The target was a NUDIX domain-containing protein from Chloroflexota.

Target sequence: MEVAVKVRAVIVQNNQVLLVEFDDETGLHYNLPGGTVEVNEFLEDALVREVQEETKALVFIERLMLTHDYIPAISPDAYGETRILTLVYQCSLLPNSPTPAMPDYPDENQTAVRWIDVDKLHTVWLLPEIVDDIWAALR

Starting minibinder: HKRTPGEEEARKAERKRARKRLRELREQIFDSDDEGEVRRLVAEMRAVAPEHASVLYSHLRHQARYDPRKALLIQKAITAARLAQ

Predicted starting complex, target first:
């Protein structure tokens, strides 16, 4: 069994968190900027790369703030889901970062890049379900 | 490997049909207060996209977040669907 490793960034500015909006067959949802770490790629390099690819933003990594361990539901007919370890880093925009925006070549399901008030994170469907963990870690 | 334009169009159509069916099932789940009916609907929703089961359950939990009674019905149905698998 393989474990996929993902890295995600909590980028806070003006009491808002940067999120990436996706719309697919499961519905409209949000992720923290980030993605899958490639086989020969360091975790922090993957994070910076994915943030730039999804949002154009250039970030500085401050710390590892939390981890999330996802174990897919067991189904007799669905063995394709991968166990996922997600490492979530607190990040800041570099002074020379472009304003975060939709990239020139977005994933086909990516529909927006948005700042959402930290206090309103529970109002959007965020995957993975870590809003409470984010709030605790930001205190 | 790149998909041809025809293959890509067929894939998009299938995803659109699944999205519509999943939305319809979620609406029916939220319209029902009957535990047995909600259990059946959750199982049907899982069958539409079994590879996304955990994500689909997360969507139901999020949608029910302000309604404790519906949230309980949904959690019971999710538990039943997992035990039946």
């Amino acid at each position: 069994m393989e474990v996929a490793v993902k890295v995600r960034a909590v980028i806070v500015q003006n009491n808002q968190v940067l999120l990436v909006e996706f719309d697919d067959e499961t519905g409209l949802h949000y992720n923290l900027p980030g993605g899958t770490v490639e086989v020969n790629e360091f975790l922090e390099d993957a994070l910076v790369r994915e943030v730039q690819e999804e949002t154009k933003a250039l970030v500085f990594i401050e710390r590892l703030m939390l981890t999330h361990d996802y174990i897919p539901a067991i189904s007799p007919d669905a063995y394709g889901e991968t166990r996922i370890l997600t490492l979530v880093y607190q990040c800041s925009l570099l002074p020379n970062s472009p304003t975060p925006a939709m990239p020139d070549y977005p994933d086909e399901n990516q529909t927006a890049v948005r700042w959402i008030d930290v206090d309103k994170l529970h109002t959007v469907w965020l995957l993975p379900e870590i809003v409470d963990d984010i709030w605790a870690a930001l205190r | 490997h790149k998909r041809t334009p025809g293959e890509e169009e067929a894939r998009k159509a299938e995803r659109k049909r699944a999205r519509k069916r999943l939305r319809e099932l979620r609406e029916q789940i939220f319209d029902s207060d009957d535990e047995g009916e909600v259990r059946r609907l959750v199982a049907e929703m899982r069958a539409v996209a079994p590879e996304h089961a955990s994500v689909l359950y997360s969507h139901l939990r999020h949608q029910a977040r302000y309604d404790p009674r519906k949230a309980l019905l949904i959690q019971k149905a999710i538990t039943a669907a997992r035990l039946a698998q």

Every structure and outcome below was computed, and no binding was measured.

## Trial 1: His59Glu

Following His59Glu, the complex was predicted to be far less stable than with the starting design. His59, on the binder's third helix, had hydrogen-bonded to the backbone of target Thr26 and rested against target Trp125. With glutamate, the binder could no longer be placed reliably. A carboxylate lacks both the ring and the hydrogen-bond donor, and probably sat poorly near the target's acidic Asp23–Glu25 stretch.

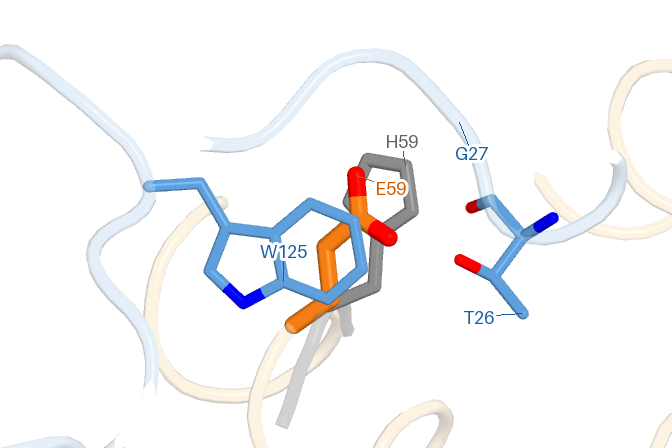
His59Glu overlaid on the earlier pose, with the old side chain gray, the new one orange, and target Thr26, Gly27 and Trp125 blue. Throughout, dashed lines are the polar contacts of just the one model drawn; a bond that most other predictions lack is treated as absent in the text.

## Trial 2: Arg46Lys/His59Arg

The Arg46Lys/His59Arg variant was predicted to associate less readily than the current lead, still the starting design. Its docking was uncertain. Arg46, on helix 2, had made no lasting target contact, so suspicion fell on replacing the compact His59 ring with a long, charged chain, although that mutation was not isolated.

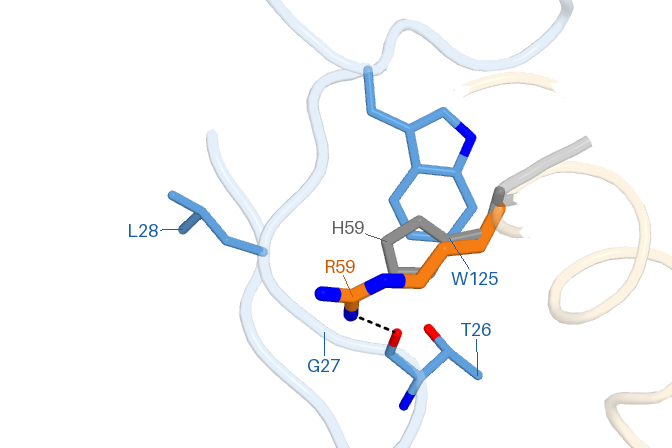
His59Arg beside target Thr26, Gly27, Leu28 and Trp125.

## Trial 3: Arg11Asn/Ala53Glu/Tyr66Thr

With Arg11Asn/Ala53Glu/Tyr66Thr, predicted binding went down sharply. No dependable pose emerged. Arg11 on helix 1 had formed a salt bridge with target Glu108, and loop residue Tyr66 had hydrogen-bonded to and leaned on target His122. Both replacements were shorter, while position 53, previously without a steady contact, brought extra negative charge toward an acidic target. Any of the three could have contributed.

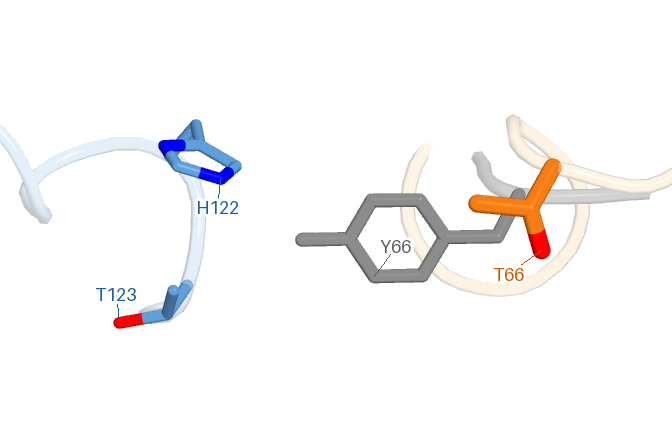
Tyr66Thr overlaid on the earlier pose, near target His122 and Thr123.

## Trial 4: Arg61Tyr/His62Gln

My reading of the prediction was that Arg61Tyr/His62Gln weakened binding greatly. On helix 3, Arg61 had paired with target Glu129, while His62 had lain against target Val124 and Trp125 and hydrogen-bonded to the latter's backbone. The variant had no well-defined binding mode, plausibly because it gave up a charge pair and the His62 ring at once.

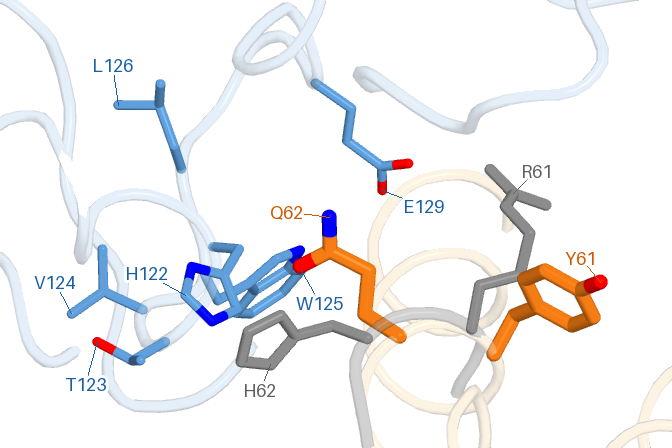
Arg61Tyr/His62Gln with target Val124, Trp125, Glu129 and their neighbors.

## Trial 5: Arg15Lys

Binding was modelled for Arg15Lys, and the mutation helped. Arg15 on helix 1 had made salt bridges with target Glu25 and Glu108 and a hydrogen bond to target Asn109. Lysine kept the Glu108 bridge and rested against Glu25, while binder Arg82 picked up contact with target Asp77. Those changes did not clearly explain the gain. This variant became the current lead.

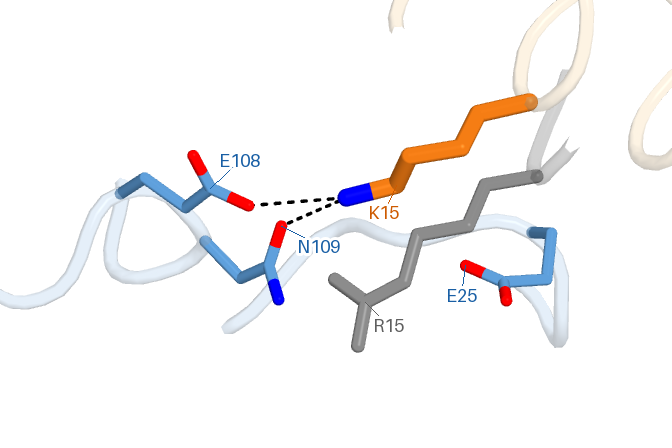
Arg15Lys among target Glu25, Glu108 and Asn109.

## Trial 6: Ser58Tyr

Following Ser58Tyr, the modelled complex was much less stable. Ser58 on helix 3 had nestled against target Trp125 and Glu129, hydrogen-bonding to both. With tyrosine, the binder's position became uncertain. The site probably had room for a small hydroxyl side chain but not for one carried on a bulky ring.

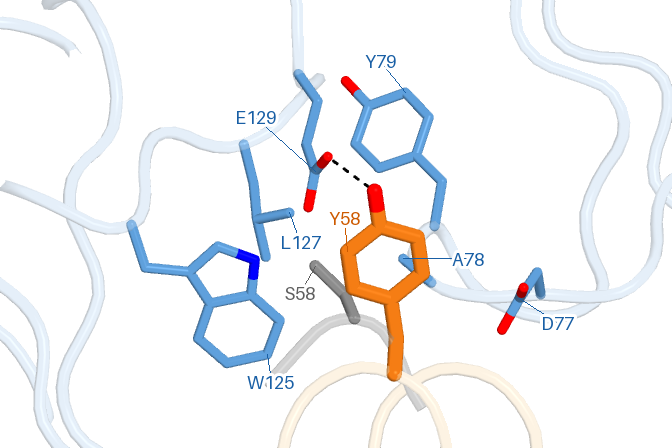
Ser58Tyr near target Tyr79, Trp125, Leu127 and Glu129.

## Trial 7: Lys15Arg/His59Arg/His62Arg

The Lys15Arg/His59Arg/His62Arg variant was expected to associate far less readily than the current lead. It undid the helix 1 improvement and removed both histidines that had lain against target Trp125, leaving no trustworthy pose. The individual effects could not be separated, but adding positive charge was evidently not enough, even against an acidic target.

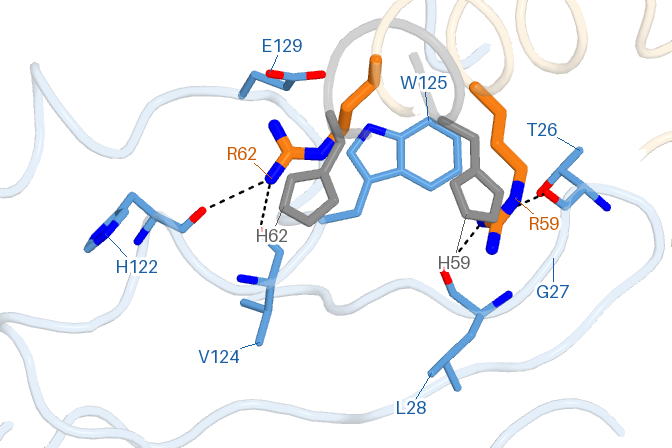
His59Arg/His62Arg with target Thr26, Val124, Trp125 and Glu129.

## Trial 8: Arg19Met

With Arg19Met, computed binding fell steeply. From helix 1, Arg19 had formed a salt bridge with target Asp23, hydrogen-bonded to the Asp24 backbone and lain along Glu25. Methionine offered a long chain without the charge or donors, and the binder no longer docked convincingly. This acidic loop appeared to need arginine's polar tip.

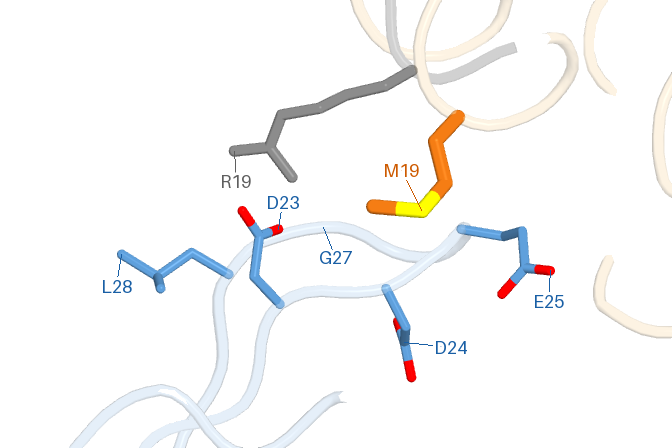
Arg19Met facing target Asp23, Asp24 and Glu25.

## Trial 9: His59Asp

I took the prediction to mean that His59Asp weakened binding severely. As with glutamate, a credible pose was lost when an acid replaced the ring between target Thr26 and Trp125. Since both acids and both arginine-containing variants had fared poorly, the site seemed to depend on histidine's shape and hydrogen bonding more than on charge alone.

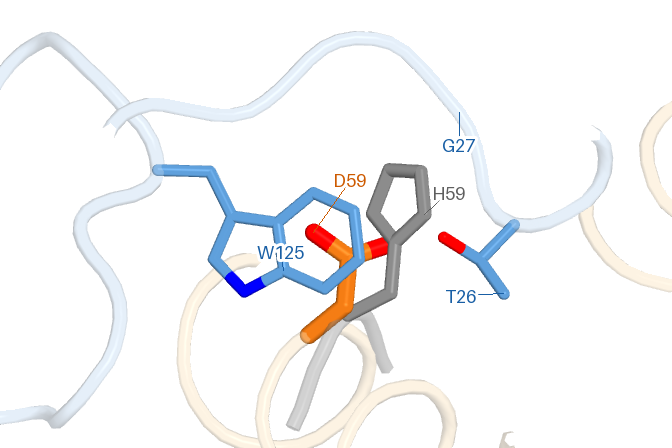
His59Asp overlaid on the earlier pose, beside target Thr26, Gly27 and Trp125.

## Trial 10: Leu22Pro

Binding was computed for Leu22Pro, which hurt it badly. Leu22 had only grazed target Glu25, yet the variant could not be positioned with any certainty. Proline lacks the backbone NH that a helix needs, so it likely distorted helix 1, which presented Arg11, Lys15 and Arg19 to the target.

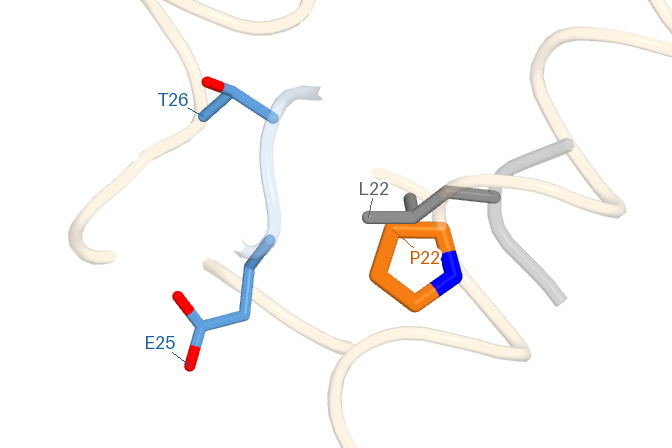
Leu22Pro near target Glu25 and Thr26.

## Trial 11: Ser54Leu/Arg65Tyr

Following Ser54Leu/Arg65Tyr, the complex was predicted to be more stable. Both positions lay on helix 3. Ser54 had just brushed target Asp77 and Tyr79, whereas leucine settled along target Ala78, Tyr79, Gly80 and Glu81. Tyr65 turned a marginal contact with target His122 into packing and a hydrogen bond.

Binder Val55 and Arg61 also gained hydrogen bonds to the backbone of the target's Asp77–Tyr79 segment, although Val55 lost target Leu127 and binder Arg82 lost target Pro76 and Asp77. Fuller coverage of that loop was a plausible benefit, but neither mutation was tested alone. The pair went into the current lead.

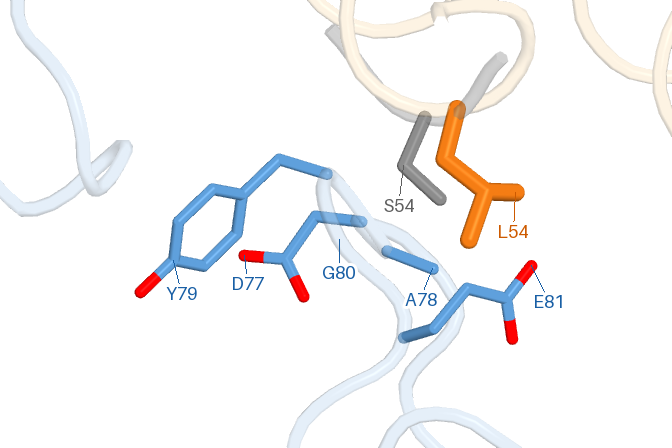
Ser54Leu along the target loop from Asp77 to Glu81.

## Trial 12: Val55Arg

The Val55Arg variant was predicted to associate more readily than the current lead, and replaced it. On helix 3, valine had touched target Thr26 and Trp125. Arginine kept both contacts, reached target Leu127 and still hydrogen-bonded to the backbone of target Tyr79. It formed no salt bridge, so the benefit probably came from its long chain covering more nonpolar surface.

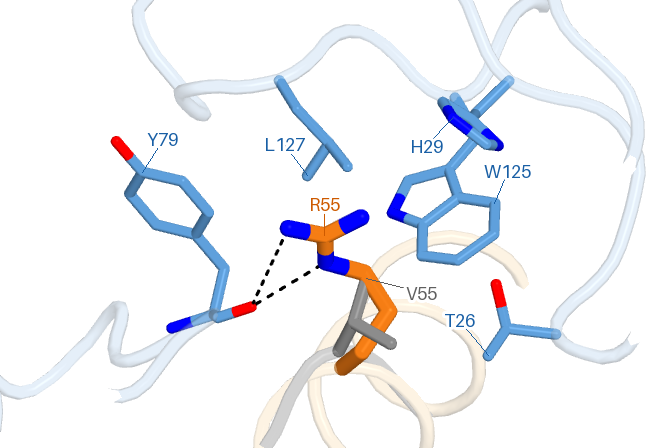
Val55Arg among target Thr26, Tyr79, Trp125 and Leu127.

## Trial 13: Arg11Phe/His59Gln/Arg82Asn

With Arg11Phe/His59Gln/Arg82Asn, predicted binding dropped a long way. Gln59 preserved histidine's contacts with target Thr26 and Trp125. However, Phe11 lost the salt bridge to target Glu108, and Asn82 on helix 4 lost a hydrogen bond to the target's Pro72 backbone. Binder Ser58 also stopped packing against Trp125, and binder Arg61 parted from target Glu129. Removing the two arginines may have mattered most, though glutamine was not cleared.

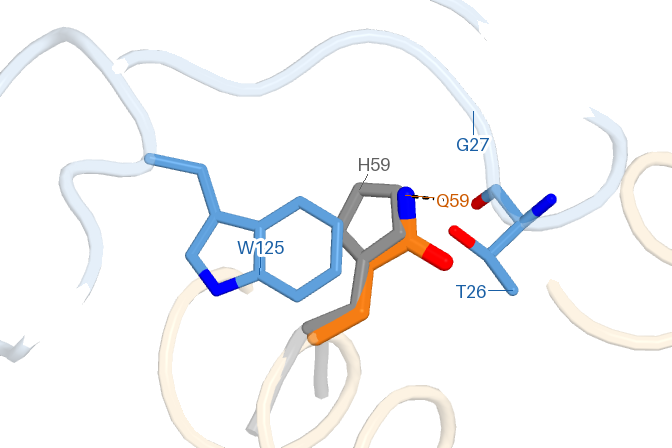
His59Gln beside target Thr26, Gly27 and Trp125.

## Trial 14: Ala49Leu/His62Trp/Tyr65Arg

My reading of the model was that Ala49Leu/His62Trp/Tyr65Arg strengthened binding. Trp62 retained packing against target Val124 and Trp125, with the backbone hydrogen bond moving from Trp125 to Val124. The restored Arg65 bonded to the backbone of target His122 in place of tyrosine's packing and hydrogen bond. Leu49, in a loop, newly skimmed target Glu25 and Thr26.

Binder His52 lost its contacts with those two residues, while Lys15 regained a salt bridge to target Glu108. The larger ring at 62 may have suited the nonpolar patch, but the gain belonged to the trio, which was carried forward.

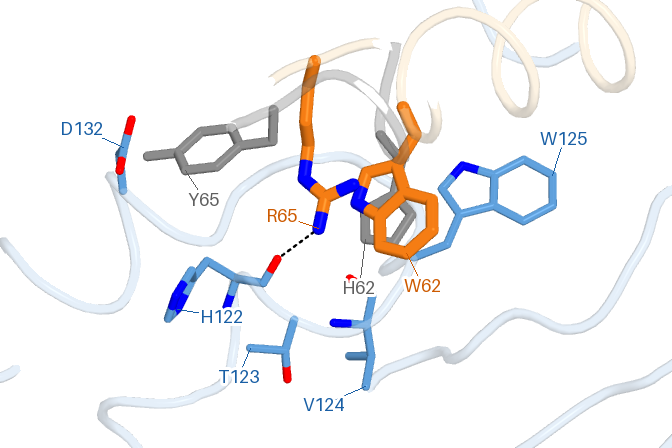
His62Trp/Tyr65Arg with target His122, Thr123, Val124 and Trp125.

## Trial 15: Ile74Gln

Binding was modelled for Ile74Gln, which hurt it substantially. Neither side chain at this helix 4 position made steady contact with the target. Even so, binder Leu54 lost target Tyr79, and binder Trp62 and Arg65 lost their hydrogen bonds to the target's backbone. A polar replacement may have disturbed the binder's internal packing and shifted helix 3.

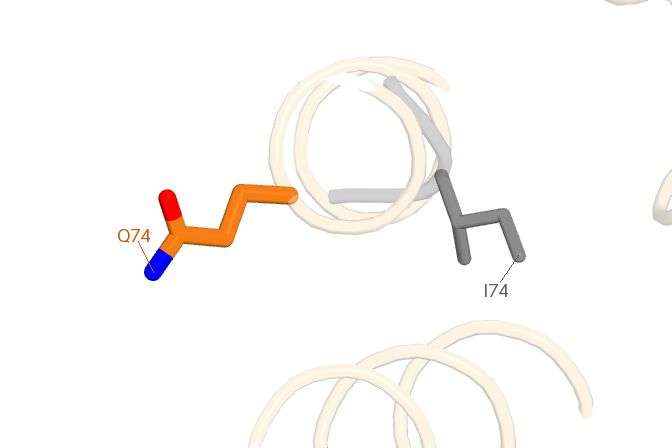
Ile74Gln, with the previous binder overlaid on the new pose and no target residue near enough to draw.

## Trial 16: Arg11Tyr/Arg55Met

Following Arg11Tyr/Arg55Met, the predicted complex was about as stable as before, and the current lead was retained. Tyr11 exchanged the salt bridge with target Glu108 for a hydrogen bond and packing. Met55 kept contact with target Thr26, Trp125 and Leu127, added His29, and bonded to Tyr79 backbone to backbone. That fitted the idea that reach mattered more than charge at 55, although the two mutations could have offset each other.

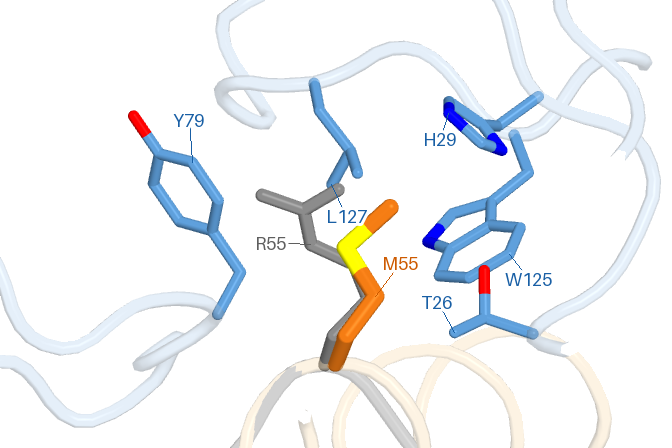
Arg55Met among target Thr26, His29, Tyr79, Trp125 and Leu127.

## The best design and what the predictions favored

The best design came from trial 14 and differed from the start by Arg15Lys/Ala49Leu/Ser54Leu/Val55Arg/His62Trp. It was predicted to bind far better, with a confidently modelled interface.

Final sequence: HKRTPGEEEARKAEKKRARKRLRELREQIFDSDDEGEVRRLVAEMRAVLPEHALRLYSHLRWQARYDPRKALLIQKAITAARLAQ

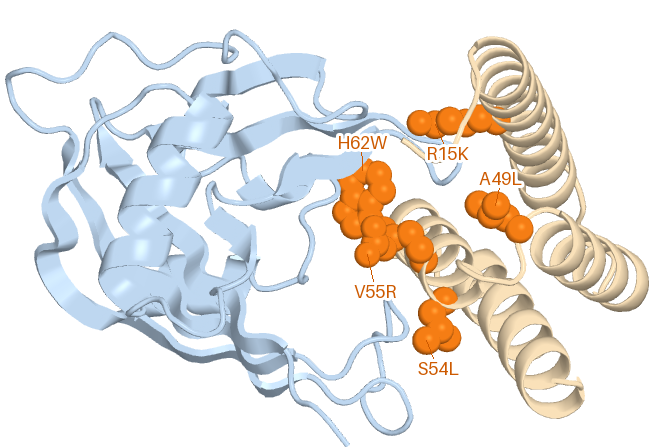
The final complex, with the target pale blue, the binder pale orange and side chains that differ from the start as orange spheres.

The predictions favored a binder whose third helix fitted closely around target Trp125. That meant a long side chain at 55 (arginine, or possibly methionine), a small hydrogen-bonding serine at 58, histidine at 59 reaching the target's Thr26 backbone, and an aromatic ring at 62, with tryptophan in the best design. Beside these, binder Leu54 and Arg61 engaged the target's Asp77–Glu81 loop, while binder Arg65 and Arg82 bonded to the backbones of target His122 and Pro72.

On helix 1, the models favored partners for the target's acids: Arg19 for Asp23, lysine over arginine at 15 near Glu25 and Glu108, and arginine or perhaps tyrosine at 11 for Glu108.

They argued against acids at 59, bulk at 58 and removing the charge at 19, and gave no support to arginine at 59 or 62. Proline at 22 and glutamine at 74 were also disfavored, probably because they disturbed the scaffold that held the contacting residues in place.